# Designing a minibinder for a probable molybdenum cofactor guanylyltransferase

The target was a probable molybdenum cofactor guanylyltransferase from Rhodothermales.

Target sequence: MLTPSNVTALILAGGKSRRFGSDKALADVGGLSFVERVFMALEPLASRVLIATGPTPRPYPVRAEVVTDSVPDGGPLAGLAAGLAATQTPWLLAAAVDMPHLTPEALTPLLEAASGDADAFIAQEPGDRMQPVCGLWRVEAVAPVVEEQIARGDLAMFALLDLLTVHGVALDAAAMRNVNLPPASELEP

Starting binder: MRLSPKILRVLYARLKRNGLSGEDIAEAFEILYEIAASSPDPISDVLKALKRFIRAVKRRRRRR

All structures and binding outcomes here were predicted from modelled complexes, not measured.

## Round 1

Changing R to I at position 17, in the binder's first helix, was predicted to weaken its hold on the target. R17 had rested against target D117 and R138 and formed a salt bridge with D119. The variant could not be placed reliably, perhaps because isoleucine cannot pair with an acid. The starting design remained the baseline.

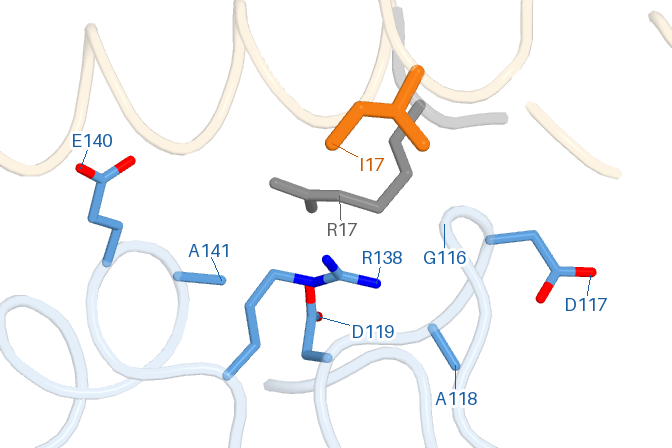
R to I at position 17 near target D117, D119 and R138, with the old side chain gray, the new one orange and target residues blue. Throughout, dashed lines are the polar contacts of just the one model drawn; some don't hold up in repeat predictions, and the text doesn't count them.

## Round 2

The variant with N to D at position 18 was a far weaker predicted binder than the baseline. N18, also in helix 1, had lain against target D117. No dependable complex emerged, plausibly because the replacement put two negative charges side by side.

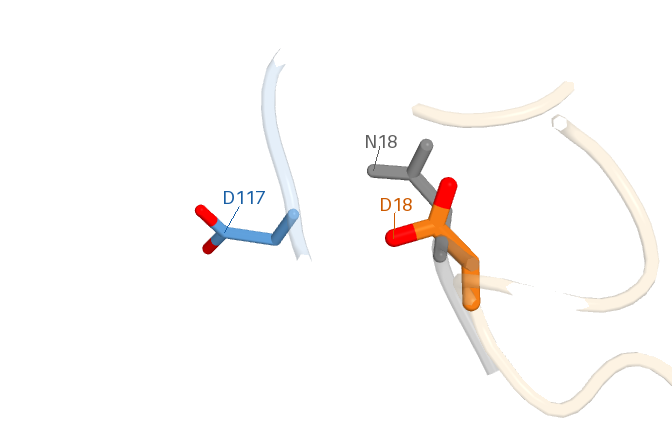
N to D at position 18, beside target D117.

## Round 3

The model suggested that I to V at position 7 greatly hindered recognition. I7, in helix 1, had contacted target P144, whereas the variant had no well-defined binding mode. Valine is one carbon shorter, so this hydrophobic contact may have needed isoleucine's full reach.

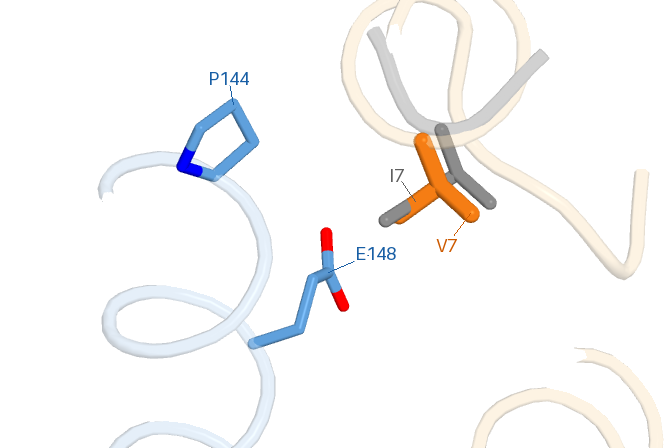
I to V at position 7, with target P144 and E148.

## Round 4

Following I to T at position 43, in helix 3, predicted affinity increased. I43 had pressed against target E148, and threonine hydrogen-bonded to it instead. Binder S4 also gained a hydrogen bond to E148, and binder I7 reached target V145. A side chain that was both bulky and nonpolar may have suited this acidic neighbour poorly. The variant became the baseline.

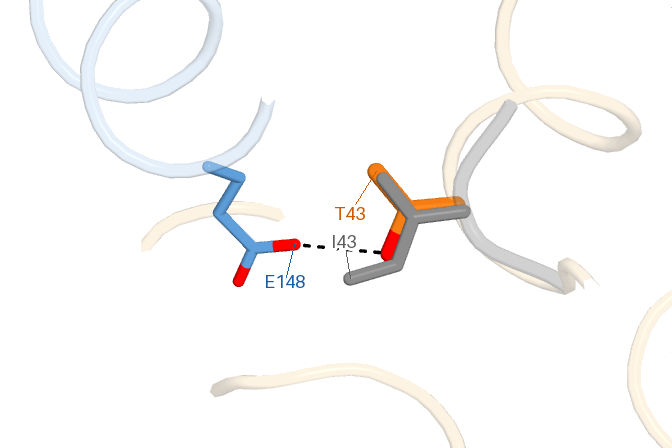
I to T at position 43, beside target E148.

## Round 5

Together, N to L at position 18, T to V at position 43 and K to E at position 48 sharply reduced predicted affinity. In the baseline, N18 hydrogen-bonded to the backbone of target D117, T43 hydrogen-bonded to target E148, and K48 lay against target L163. The variant's placement was uncertain. Removing two hydrogen-bonding groups and adding an acid near an acidic surface could have hurt, but this round could not separate the effects.

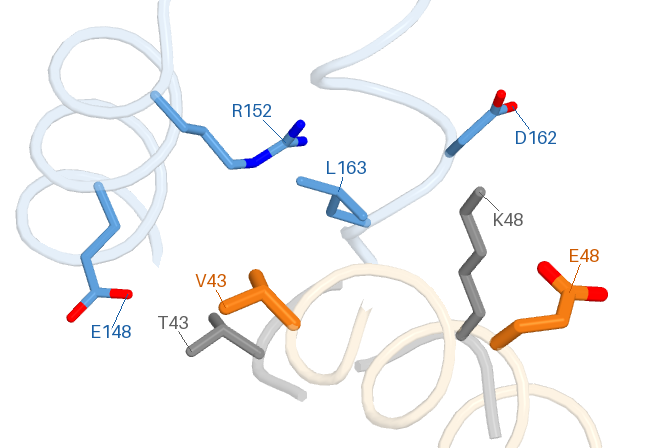
K to E at position 48 and T to V at position 43, overlaid on the baseline's pose, with target E148, R152, D162 and L163.

## Round 6

With R to W at position 17, the target was expected to be held more weakly. In the current baseline, R17 formed salt bridges with both target D119 and E140. Tryptophan lay against target R138, E140 and A141 but made neither bridge, and binder K58 lost its own with target D117. Aromatic surface apparently could not make up for the charge pairs.

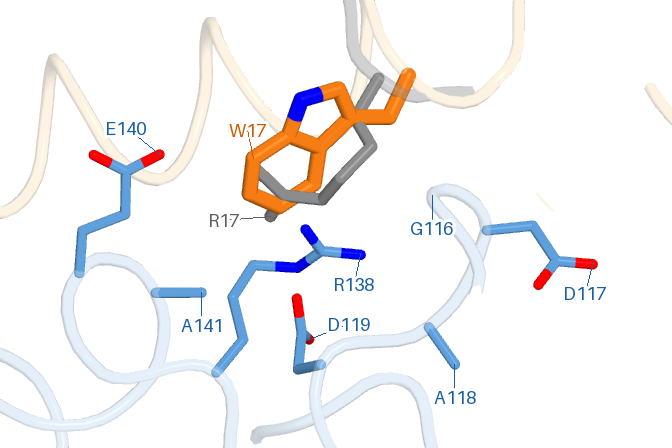
R to W at position 17, with target D119, R138, E140 and A141.

## Round 7

Built from the baseline, the variant with A to D at position 26 was predicted to bind far more weakly. A26, in helix 2, had no persistent contact with the target, and the variant yielded no trustworthy complex. Contacts did not explain this, although aspartate favors helices much less than alanine and may have disturbed the fold.

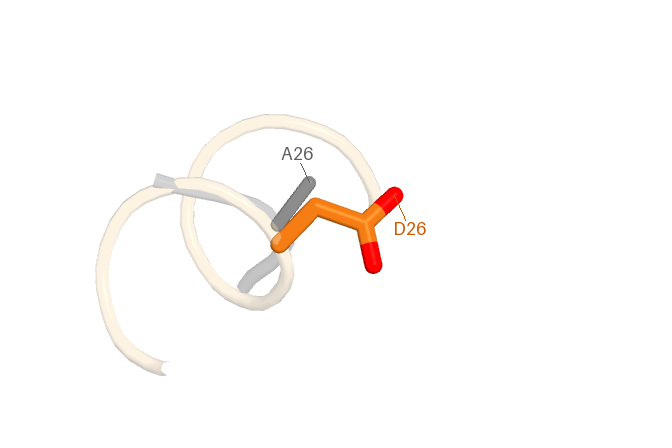
A to D at position 26, overlaid on the baseline's pose, with no target residue close enough to show.

## Round 8

Modelling suggested that T to V at position 43 left recognition essentially unchanged. Valine still touched target E148 but could not hydrogen-bond to it, and the contacts that binder S4 and I7 had gained in round 4 disappeared. The threonine hydrogen bond therefore seemed dispensable, and the loss in round 5 more likely involved position 18, position 48 or the combination. T43 was retained.

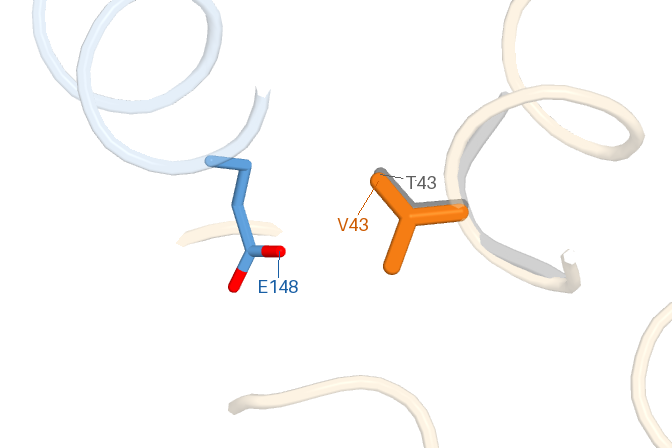
T to V at position 43, beside target E148.

## Round 9

After R to M at position 17, computed affinity fell below the baseline's. Methionine touched only target G116, giving up both of arginine's salt bridges, and binder K58 again lost target D117. Binder K6, V10 and R14 gained contacts with target P144, A141 and L164, respectively, without compensating. Three uncharged replacements had now fared worse, suggesting that the positive charge mattered.

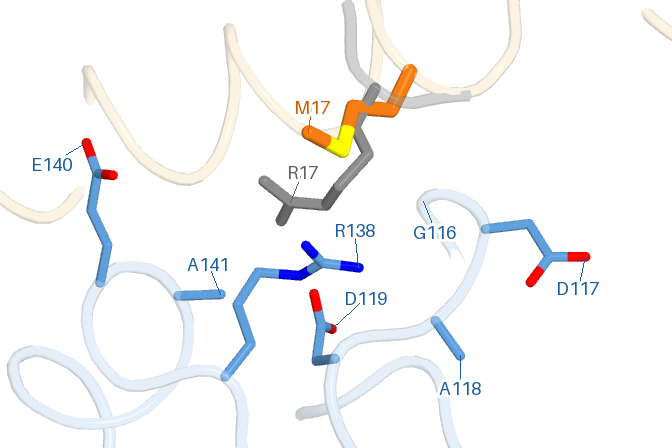
R to M at position 17, with target G116, D117, D119 and E140.

## Round 10

In the modelled complex, N to H at position 18 enhanced affinity. Histidine preserved asparagine's contact with target D117, including the backbone hydrogen bond, and also reached target T165. Binder K6 picked up a contact with target P144. The ring probably helped by covering more surface while still donating a hydrogen bond. This became the new baseline.

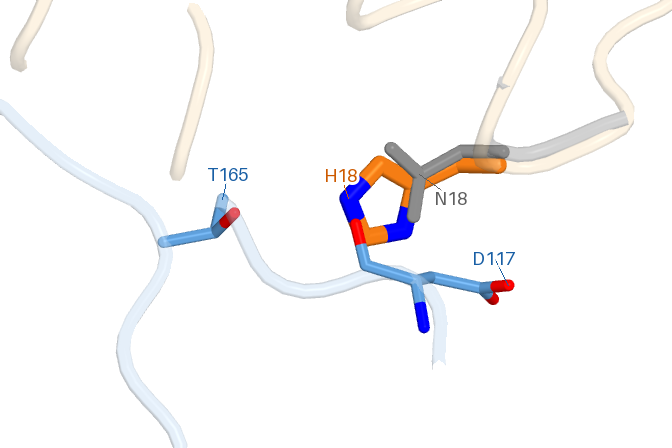
N to H at position 18, with target D117 and T165.

## Round 11

With T to H at position 43, the target was predicted to be held about as tightly. Histidine, like threonine, hydrogen-bonded to target E148, and also leaned against it. Binder R14 made additional contact with target D119, while binder S4 lost E148 and K6 lost P144. A larger side chain thus seemed acceptable here if polar, but the baseline stood.

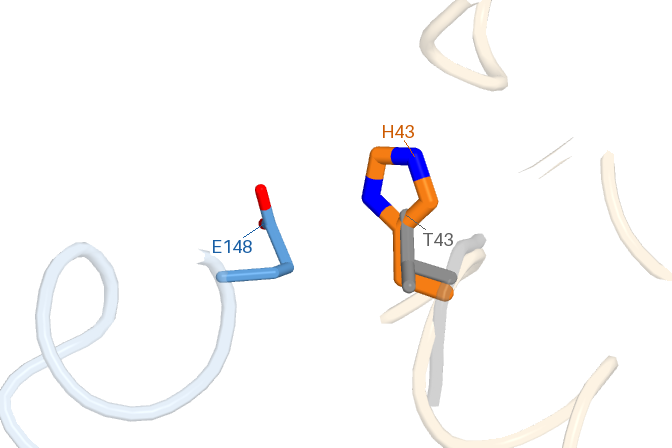
T to H at position 43, beside target E148.

## Round 12

The variant with K to R at position 6, in helix 1, was neither a stronger nor a weaker predicted binder. Both side chains lay along target P144 and formed a salt bridge with E147, as befitted two long, positively charged residues. The replacement was not kept in this round.

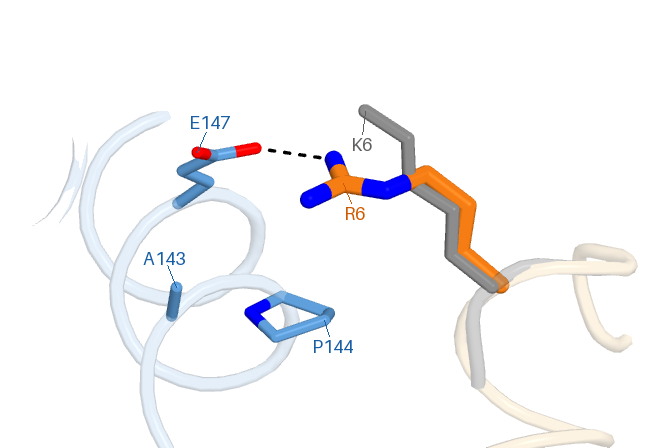
K to R at position 6, with target A143, P144 and E147.

## Round 13

The model suggested that combining K to R at position 6, L to A at position 32 and S to P at position 44 enhanced recognition. R6 reproduced lysine's contacts, and position 32, in helix 2, had no lasting target contact before or after. In helix 3, S44 had only grazed target R152 and L163, whereas proline settled against R152.

Proline is often accommodated near the start of a helix and may have steadied this one. Since R6 alone had been neutral, the gain probably involved A32 or P44, but neither was isolated. All three entered the baseline.

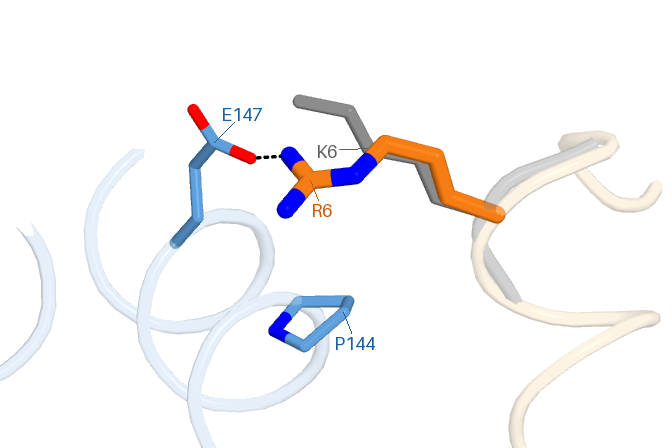
K to R at position 6, with target P144 and E147.

## Round 14

Following L to I at position 11, in helix 1, predicted affinity was roughly maintained. Neither isomer engaged the target consistently, so a similar hydrophobic side chain presumably served equally well. Binder P44 gained a contact with target L163 without evident benefit, and L11 stayed.

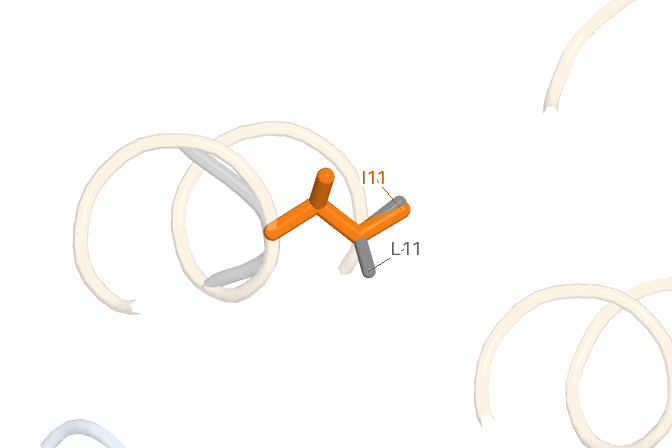
L to I at position 11, with no target residue close enough to show.

## Round 15

For the modelled complex, D to N at position 41 was about neutral for affinity. D41, in the loop before helix 3, had formed a salt bridge with target R152, which asparagine merely brushed. Meanwhile binder R17 gained a bridge to target E140, one this baseline lacked. Either the loop's charge pair contributed little or the new one offset its loss. D41 was retained.

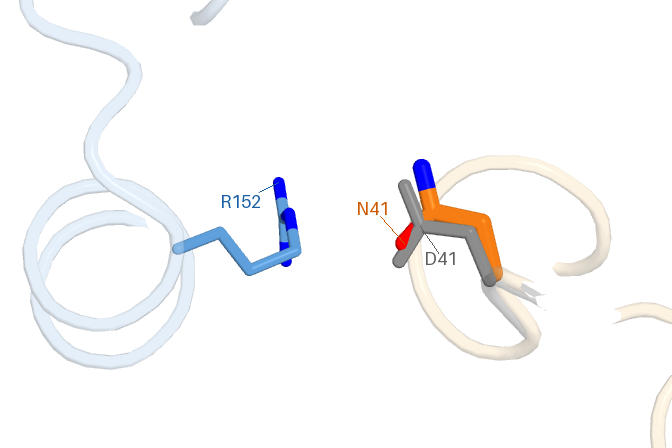
D to N at position 41, beside target R152.

## Round 16

With P to V at position 44, K to H at position 48 and K to R at position 58, all in helix 3, the target was expected to be held more weakly. V44 kept target R152 and added L163, H48 kept L163 and added D162, and R58 preserved the salt bridge with D117. However, binder K51 lost its hydrogen bond to the backbone of target L161. That loss, or the removal of proline's rigidity, may have outweighed the added contacts, but no single replacement could be blamed.

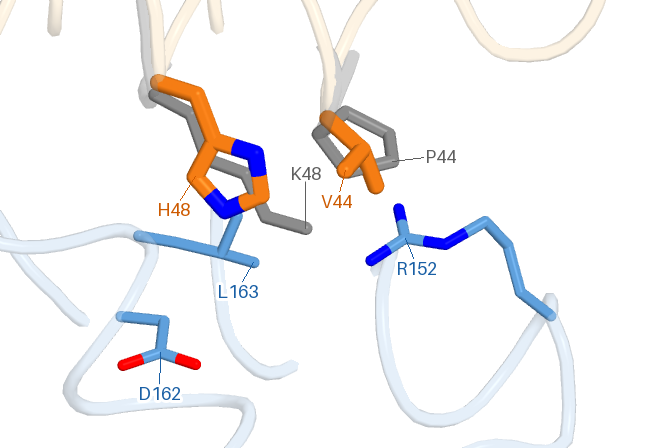
P to V at position 44 and K to H at position 48, with target R152, D162 and L163.

## Round 17

The variant with G to P at position 22 was predicted to bind about as well as the baseline. Neither residue made a sustained target contact, and the position, early in helix 2, apparently tolerated a more rigid backbone. The baseline was unchanged.

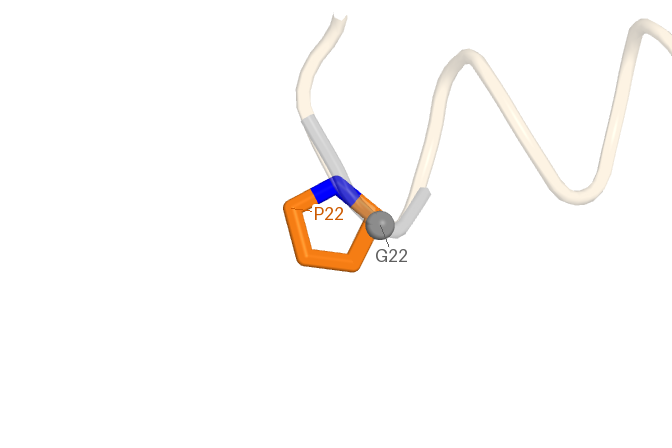
G to P at position 22, with no target residue close enough to show.

## The final design and what the predictions favor

The best design came from round 13. It carried R6, H18, A32, T43 and P44, had a confidently modelled interface, and was predicted to bind far better than the start.

Final binder: MRLSPRILRVLYARLKRHGLSGEDIAEAFEIAYEIAASSPDPTPDVLKALKRFIRAVKRRRRRR

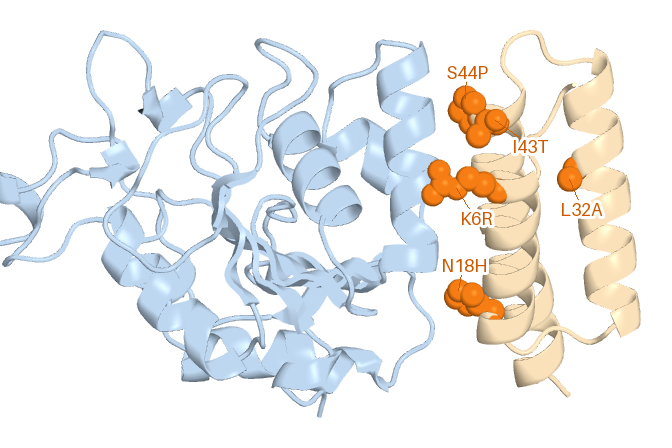
The final complex, with the target pale blue, the binder pale orange and side chains that differ from the start as orange spheres.

Helices 1 and 3 carried most of the interface. The predictions favored a hydrophobic centre, with binder I7 and V10 on target P144, I7 and L47 on V145, and L47 and K48 on L163. Around it, positive side chains met the target's acids: lysine or arginine at position 6 for E147, R14 and R17 for D119, and K58 for D117. Binder K51 hydrogen-bonded to the backbone of target L161, D162 and L164. Of these, V10, R14, L47 and K51 were never varied, so their importance was inferred from contacts alone.

At position 18, the predictions favored histidine, which hydrogen-bonded to both target D117 and T165 in the final model. At position 43, facing target E148, threonine outperformed isoleucine, and valine and histidine did about as well as threonine. P44, against target R152, and A32 were supported only as part of a combination, while the charge on binder D41 appeared optional.

The predictions argued against shortening I7, replacing R17 with a hydrophobic residue, and introducing aspartate at position 18 or 26. They also warned against choosing by contact alone, since added contacts sometimes accompanied weaker predicted binding.